A binder for this site on a HEAT repeat domain-containing protein had to cover a hydrophobic surface spread across several helices while accommodating the charged and polar side chains around it. The starting design was a 72-residue minibinder that met this surface with two helices.

Target sequence: MRIYFQNASIPTRAANRLKYRLSLKESQARQVTSEVFGYRDWTDLHGELGSKAASALDEACDSATLTERRVYQVSQLLASSVDLHGESADDLVRWWQPSAAHAHEECGDPTETPFAGSKEDLSFQEALSTLAHAVHRPVGHFEQALMTGIHRTENESSLRFVESIADELLSGNRNREPEVARHLLEALASRGLPRSILNLATSLTLGDGGPKDEKRATDLLEQLAESASTPDDLKRIAESRLGTA

Starting binder sequence: PSEEEKQELKDAAEEPINLLFNVIAKMMLERIDERYSDEEEKAEKRREMYRNPRIFKAPFVEQVNEVIDNMR

Modelled complex:
Amino acid sequence: MRIYFQNASIPTRAANRLKYRLSLKESQARQVTSEVFGYRDWTDLHGELGSKAASALDEACDSATLTERRVYQVSQLLASSVDLHGESADDLVRWWQPSAAHAHEECGDPTETPFAGSKEDLSFQEALSTLAHAVHRPVGHFEQALMTGIHRTENESSLRFVESIADELLSGNRNREPEVARHLLEALASRGLPRSILNLATSLTLGDGGPKDEKRATDLLEQLAESASTPDDLKRIAESRLGTA
Amino acid sequence: PSEEEKQELKDAAEEPINLLFNVIAKMMLERIDERYSDEEEKAEKRREMYRNPRIFKAPFVEQVNEVIDNMR
Repeated sequence: MRIYFQNASIPTRAANRLKYRLSLKESQARQVTSEVFGYRDWTDLHGELGSKAASALDEACDSATLTERRVYQVSQLLASSVDLHGESADDLVRWWQPSAAHAHEECGDPTETPFAGSKEDLSFQEALSTLAHAVHRPVGHFEQALMTGIHRTENESSLRFVESIADELLSGNRNREPEVARHLLEALASRGLPRSILNLATSLTLGDGGPKDEKRATDLLEQLAESASTPDDLKRIAESRLGTA
Repeated sequence: PSEEEKQELKDAAEEPINLLFNVIAKMMLERIDERYSDEEEKAEKRREMYRNPRIFKAPFVEQVNEVIDNMR
């Protein structure tokens, strides 16, 4: 199923992405990419640029057309005999999205299906340590960089995102790193985020992620209960916990 | 370190920073799958998750560059 392009932009992007994923030579990546798009080789693909109206890219296809396109692309990848390093061709094509119009990060990119392998299974702390090693600095400098970034961020949606990270690190089943969570909660609570203040108070009450400090936890709960900006549901939680102390 | 060496470290930090934000994204996708059952709501949360890391990533990169710039 041949795909027609107006210029080499998308085919070149697709070949480069495949090249780095599978550690191919440039010529081999271009050959496989050409075959996946329905051409004999890269010269054949280039010879057809602008020869016909551009084909609809994946985002403009109905589900039946996209399914047929994916089946064809998977079959061509298998026929190429390129080493897939243990990945299924279907998983690779889903990640690769060679005929998509948008940036690869939007769907099926490393953020949704990171490369399977020991490196892609890193914890949050291990990823920070990798950064610290690359620049020859203690990991604590980059924990501090996260906290400083929180203090300087003006976008509320971004702060809520980081609040979700801290919550997962504190209480998540698979990603629990309570010491890192405590550091993030300190920065988030200092910005006045009510849920982070509550979560920090809980961390302090339990001694989770750092020293127990029931007096400080009580002070934080009083802050929540007394502040006009605290949502009513969080005020009730704070008052309830103060009543049982 | 020289200014050239500092720039080399900033360049070397790019992939580890991307790795960190991929780990964050994986963690948040898992959290979405665990906490929501409605497929439409999951899809909306995933779209929000893809947008928000870029906004926070920029201030973090600025702080990483500051750590490098302050090397002795």

All structures and effects on binding described here were predicted by computation, and none was measured experimentally. Each step was compared with the current lead, initially the starting design. Residues belong to the binder unless assigned to the target.

## Step 1: L20V+N52F+I55E+F56Y

Leu20 touched target Phe124, Asn52 hydrogen-bonded to target Ser157, Ile55 met target Asn155, and Phe56 lay against target Leu146, Ile150 and Val162. The predicted verdict was a loss, and the lead stayed. Phe52 reached target Val162 and Ile165, and Glu55 and Tyr56 formed hydrogen bonds, but these gains perhaps failed to repay the lost contacts with target Phe124 and Ser157.

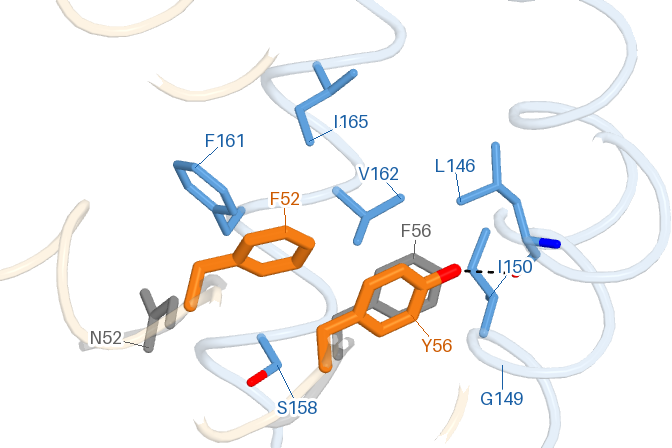
F56Y and N52F near target Leu146, Phe161 and Val162, with old side chains gray, new ones orange and target residues blue. The close-ups each come from a single predicted structure, whose polar contacts are dashed; the discussion ignores those that don't recur across predictions.

## Step 2: V23R+E34D

Val23 rested on target Leu122 and Ala127, while Glu34 lay near the like-charged target Glu168. The pair hurt predicted binding. Arg23 and Asp34 formed salt bridges with target Asp121 and Arg174, respectively, but nonpolar packing at positions 19 and 23 was lost, probably a poor exchange.

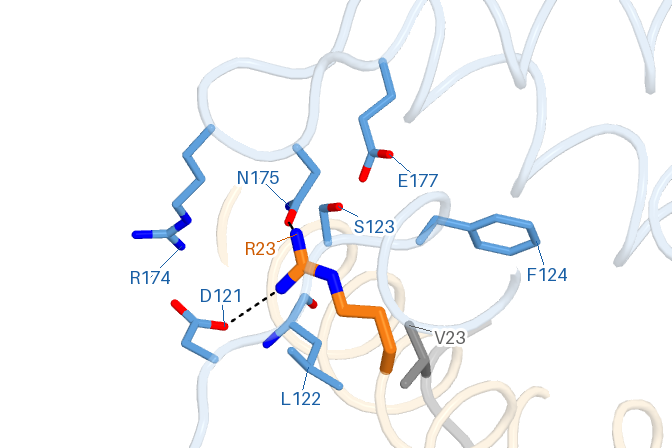
V23R near target Asp121, Leu122 and Asn175.

## Step 3: A13L+E34V+F56N+V67Y

Ala13 grazed target Leu131, Glu34 neighboured target Glu168, Phe56 covered target Leu146, and Val67 met target Phe142. Computed binding worsened greatly. The variant could not be placed reliably, though exchanging a packed ring for a small amide was one plausible cause.

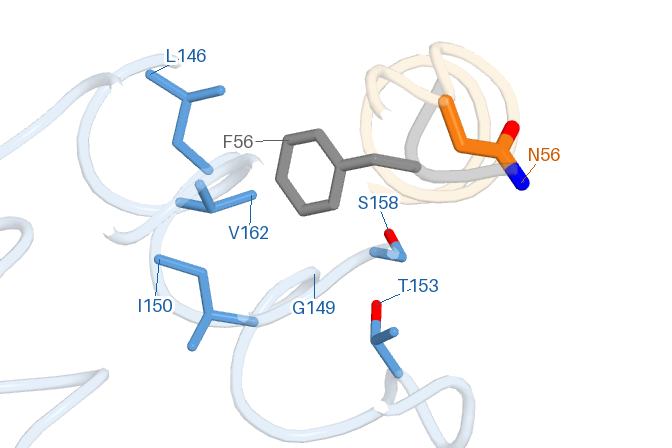
F56N, overlaid on the earlier pose, near target Leu146, Ile150 and Val162.

## Step 4: M27N+I68M

Met27 lay across target Ile165 and Leu169, and Ile68 touched target Val135. Against the current lead, the prediction was far worse. No dependable pose emerged; asparagine may have been too short and polar to replace methionine.

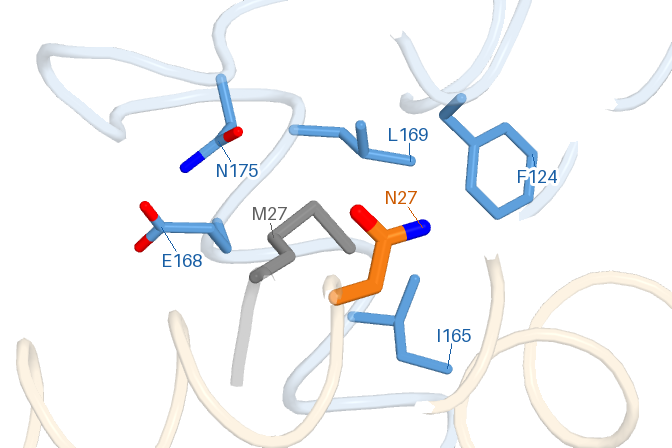
M27N, overlaid on the earlier pose, near target Ile165 and Leu169.

## Step 5: M49F+F60T

Met49 contacted target Phe161, while Phe60 sat against target Leu131, Ala145 and Leu146. The computed result was a large loss. The binding geometry was uncertain, but threonine probably could not fill the space left by the ring.

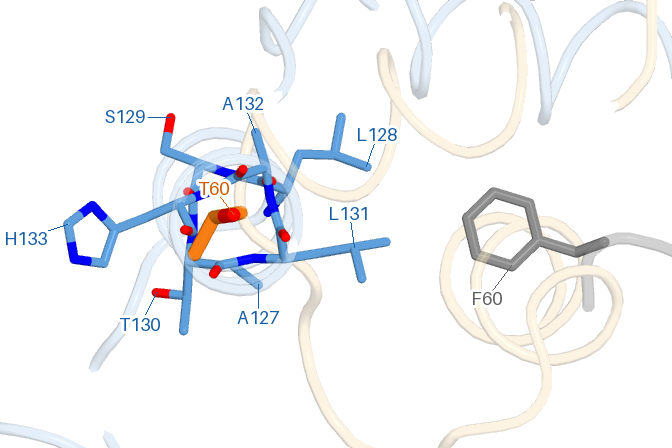
F60T, overlaid on the earlier pose, near target Leu128 and Leu131.

## Step 6: I24K+I55M

Ile24 nestled among target Phe124, Phe161 and Ile165, and Ile55 met target Asn155 and Ser158. These substitutions severely hurt modelled binding. No credible complex resulted, possibly because lysine would have buried a charge among hydrophobic groups.

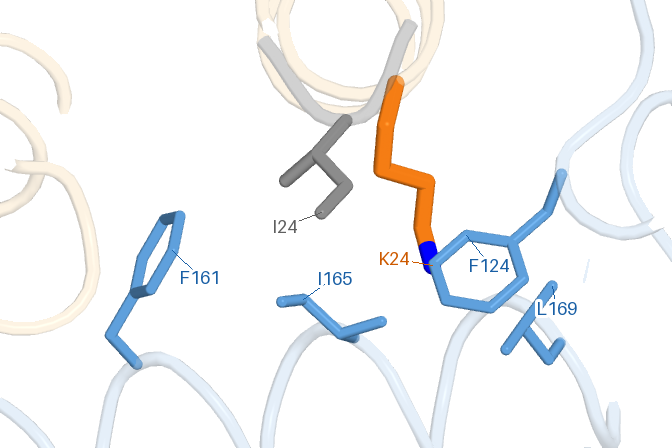
I24K, overlaid on the earlier pose, near target Phe124, Phe161 and Ile165.

## Step 7: V23Y+K26H+F56R+R72Q

Val23 touched target Leu122, Lys26 paired with target Asp121, Phe56 met target Ile150, and Arg72 had no stable partner. Predicted binding fell sharply. Without a trustworthy pose, the charge introduced at position 56 and the removal of a salt-bridging lysine were only suspects.

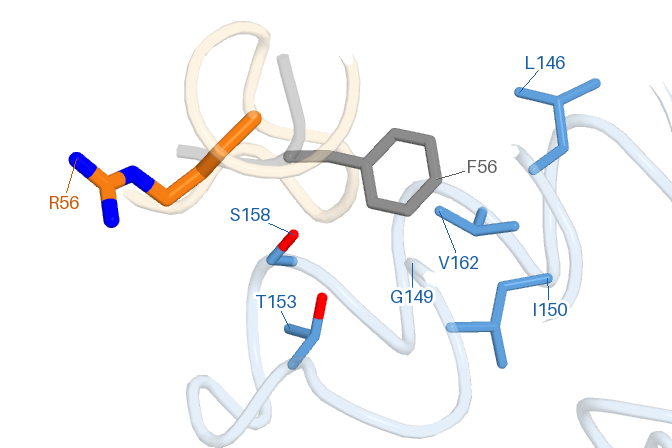
F56R, overlaid on the earlier pose, near target Leu146, Ile150 and Val162.

## Step 8: M28F+R31Q+Y50H+I55L

Met28 contacted target Phe161 and Ile165, Arg31 paired with target Asp167 and Glu168, Tyr50 grazed target Glu112, and Ile55 met target Asn155. The variant was predicted to be about equivalent to the current lead, which was retained. In a shifted pose, Gln31 and His50 hydrogen-bonded to the target backbone and Leu55 reached target His85, perhaps offsetting the lost salt bridges.

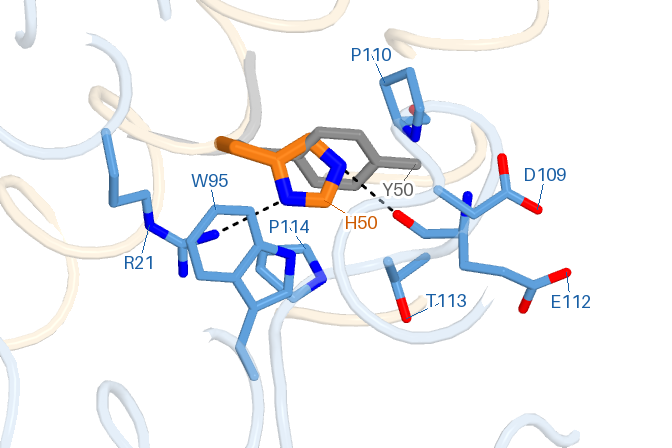
Y50H near target Pro110, Glu112 and Pro114, with the old binder overlaid on the new pose.

## Step 9: K26N+Q63W

Lys26 formed a salt bridge with target Asp121, and Gln63 rested on target Ala145 and Thr148. The modelled verdict was a heavy loss. Placement was unreliable, and either the missing charge or the bulky indole could have been responsible.

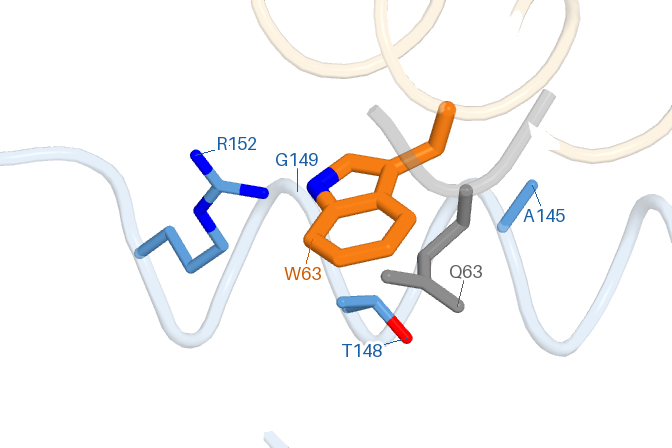
Q63W near target Ala145, Thr148 and Arg152.

## Step 10: I24V+F60A

Ile24 contacted target Phe124 and Phe161, while Phe60 lay on target Leu131 and Leu146. The pair greatly weakened predicted binding. No convincing pose was found, but both replacements were smaller and still nonpolar, suggesting that volume mattered as well as hydrophobicity.

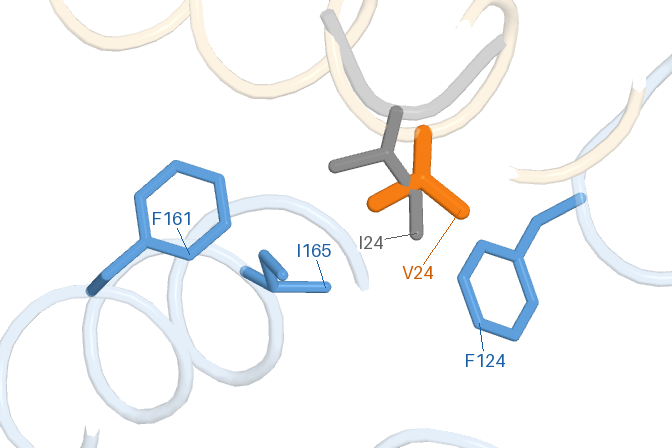
I24V, overlaid on the earlier pose, near target Phe124, Phe161 and Ile165.

## Step 11: L9Y+R31M+V64A+M71W

Leu9 touched target Val135, Arg31 paired with target Asp167 and Glu168, Val64 met target Leu131 and Phe142, and Met71 met target Arg137. Computed binding worsened markedly. Tyr9 and Trp71 reached target His136, but Met31 could form no salt bridges and Ala64 lost target Leu131, which probably outweighed the additions.

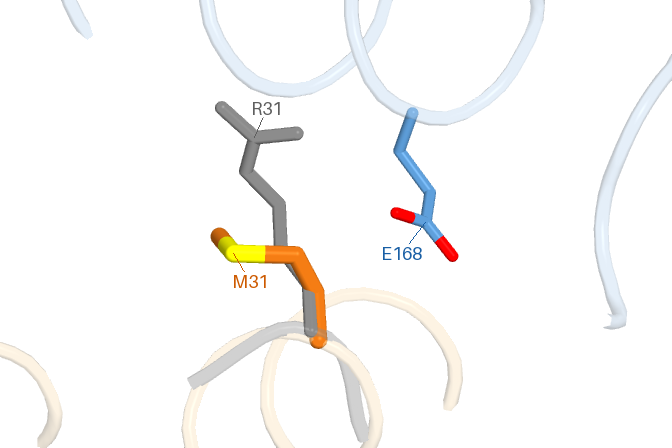
R31M near target Glu168, with the old binder overlaid on the new pose.

## Step 12: R35E+F56P

Arg35 paired with target Asp167, and Phe56 covered target Leu146, Ile150 and Val162. The prediction fell far below the current lead. The pose moved, Glu35 had no lasting partner, and Pro56 kept only target Val162. Charge reversal, reduced packing and proline's tendency to disrupt helices may all have contributed.

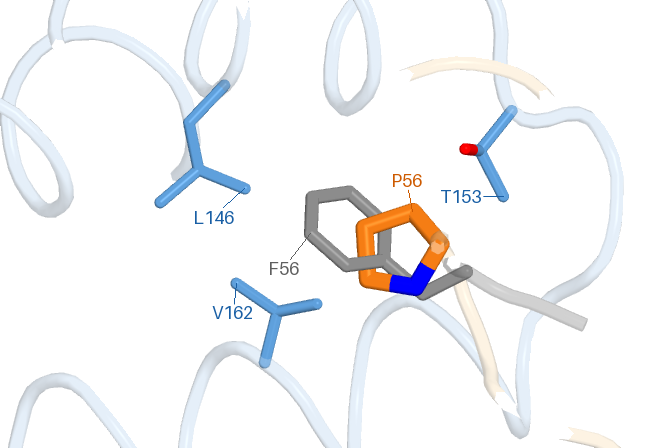
F56P near target Leu146 and Val162, with the old binder overlaid on the new pose.

## Step 13: N22D+P59V

Asn22 brushed target Pro110, and Pro59 sat on target Gly149. The predicted verdict was a gain, and this variant became the current lead. In a shifted pose, Val59 still met target Gly149, Asp22 lay lightly against target Phe115, and Ala25 gained contact with that ring. Removing a proline may have relaxed the second helix, although neither substitution was tested alone.

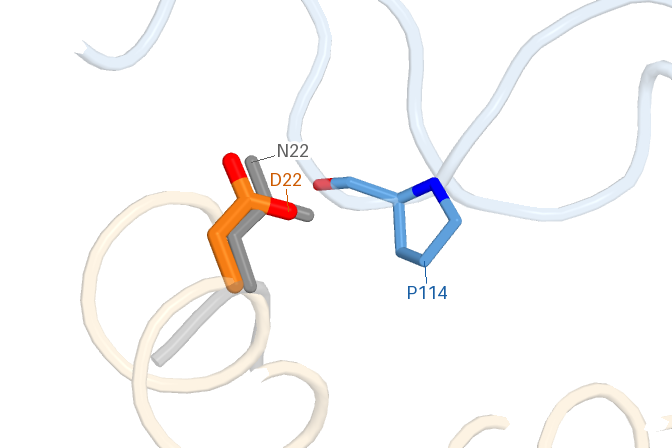
N22D near target Pro114, with the old binder overlaid on the new pose.

## Step 14: L19Q+A25R+E34R+P53A

Leu19 touched target Leu122, Ala25 target Phe115, and Pro53 target Phe161; Glu34 paired with target Arg174 but lay near target Glu168. The set helped predicted binding and was carried forward. Gln19 added target Phe115, Arg25 only grazed target Glu112, Arg34 paired with target Glu168, and Ala53 kept target Phe161. Relief of charge repulsion and removal of another helical proline were plausible but inseparable explanations.

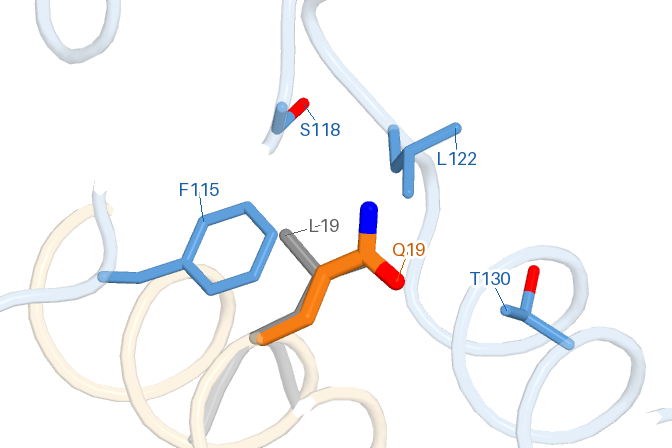
L19Q near target Phe115 and Leu122, with the old binder overlaid on the new pose.

## Step 15: R34H+R54V

Arg34 paired with target Glu168, whereas Arg54 had no consistent partner. Modelled binding held, and the lead was unchanged. Neither new residue engaged the target steadily in the shifted pose, suggesting that the salt bridge at position 34 was dispensable.

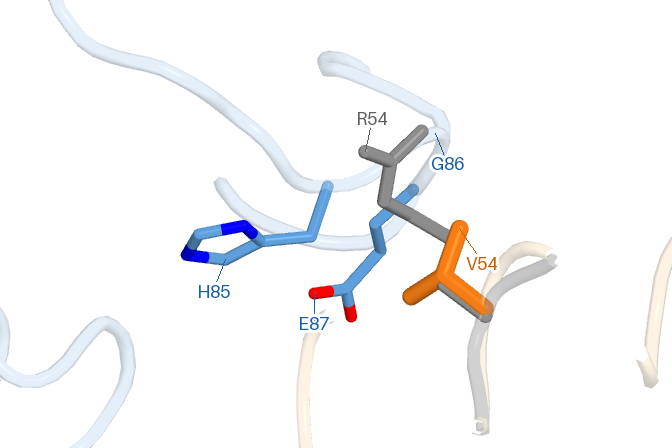
R54V near target His85 and Glu87, with the old binder overlaid on the new pose.

## Step 16: E15W+M49I

Glu15 rested on target Phe115, and Met49 on target Phe161. The prediction roughly matched the current lead, which was kept. Trp15 merely brushed target Thr130, while Ile49 preserved the contact with target Phe161, apparently serving much as methionine had.

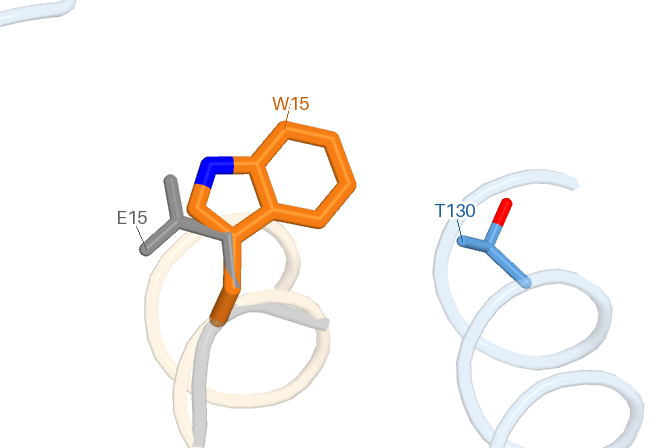
E15W near target Thr130, with the old binder overlaid on the new pose.

## Step 17: E15R+D22S

Glu15 and Asp22 both contacted target Phe115. The computed verdict was neutral, and neither substitution was retained. As the pose shifted, Arg15 only grazed target Ala116 and Ser22 made no lasting contact, implying that neither acid was essential.

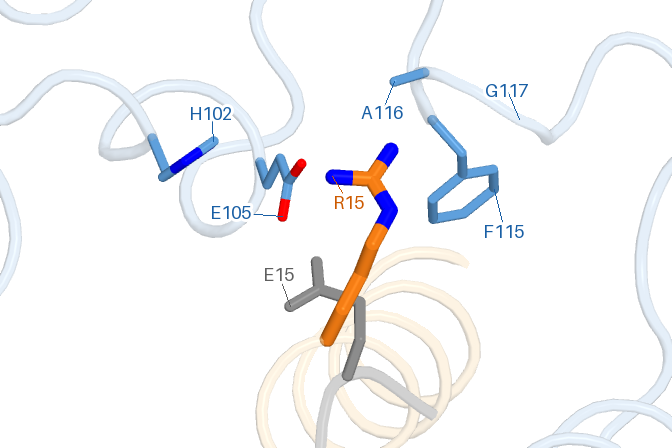
E15R near target Phe115 and Ala116.

## The resulting design and the target's preferences

The best design came from step 14, carried L19Q+N22D+A25R+E34R+P53A+P59V, and was predicted to bind far better than the start.

Final binder sequence: PSEEEKQELKDAAEEPINQLFDVIRKMMLERIDRRYSDEEEKAEKRREMYRNARIFKAVFVEQVNEVIDNMR

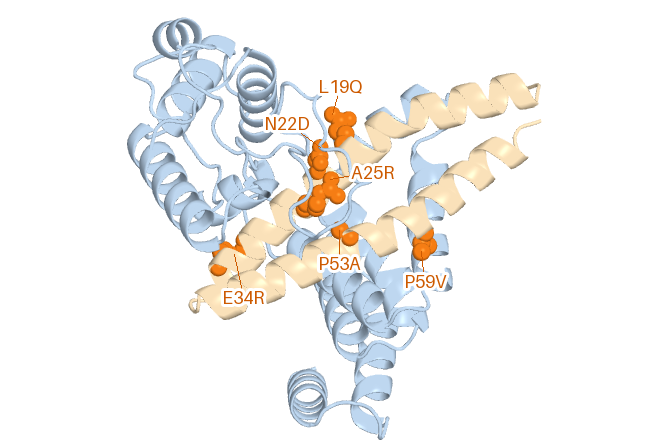
The final complex, with the target pale blue, the binder pale orange and side chains differing from the start as orange spheres.

Because substitutions always came in groups, preferences at single positions remained inferences. The predictions favored a well-filled hydrophobic centre: aliphatic Leu20, Val23, Ile24 and Met27 against the surface around target Leu122, Phe124, Phe161 and Ile165, and aromatic Phe56 and Phe60, supported by Val64, around target Leu131, Phe142, Leu146 and Ile150. At the rim, they favored basic Lys26 and Arg31 opposite target Asp121, Asp167 and Glu168, although glutamine at position 31 was tolerated in one combination. Alanine and valine in place of the prolines at positions 53 and 59 accompanied the gains, while positions 15, 22, 34 and 54 accepted varied chemistry. The predictions argued against shrinking the central side chains or making them polar or charged, even in exchange for new hydrogen bonds or salt bridges.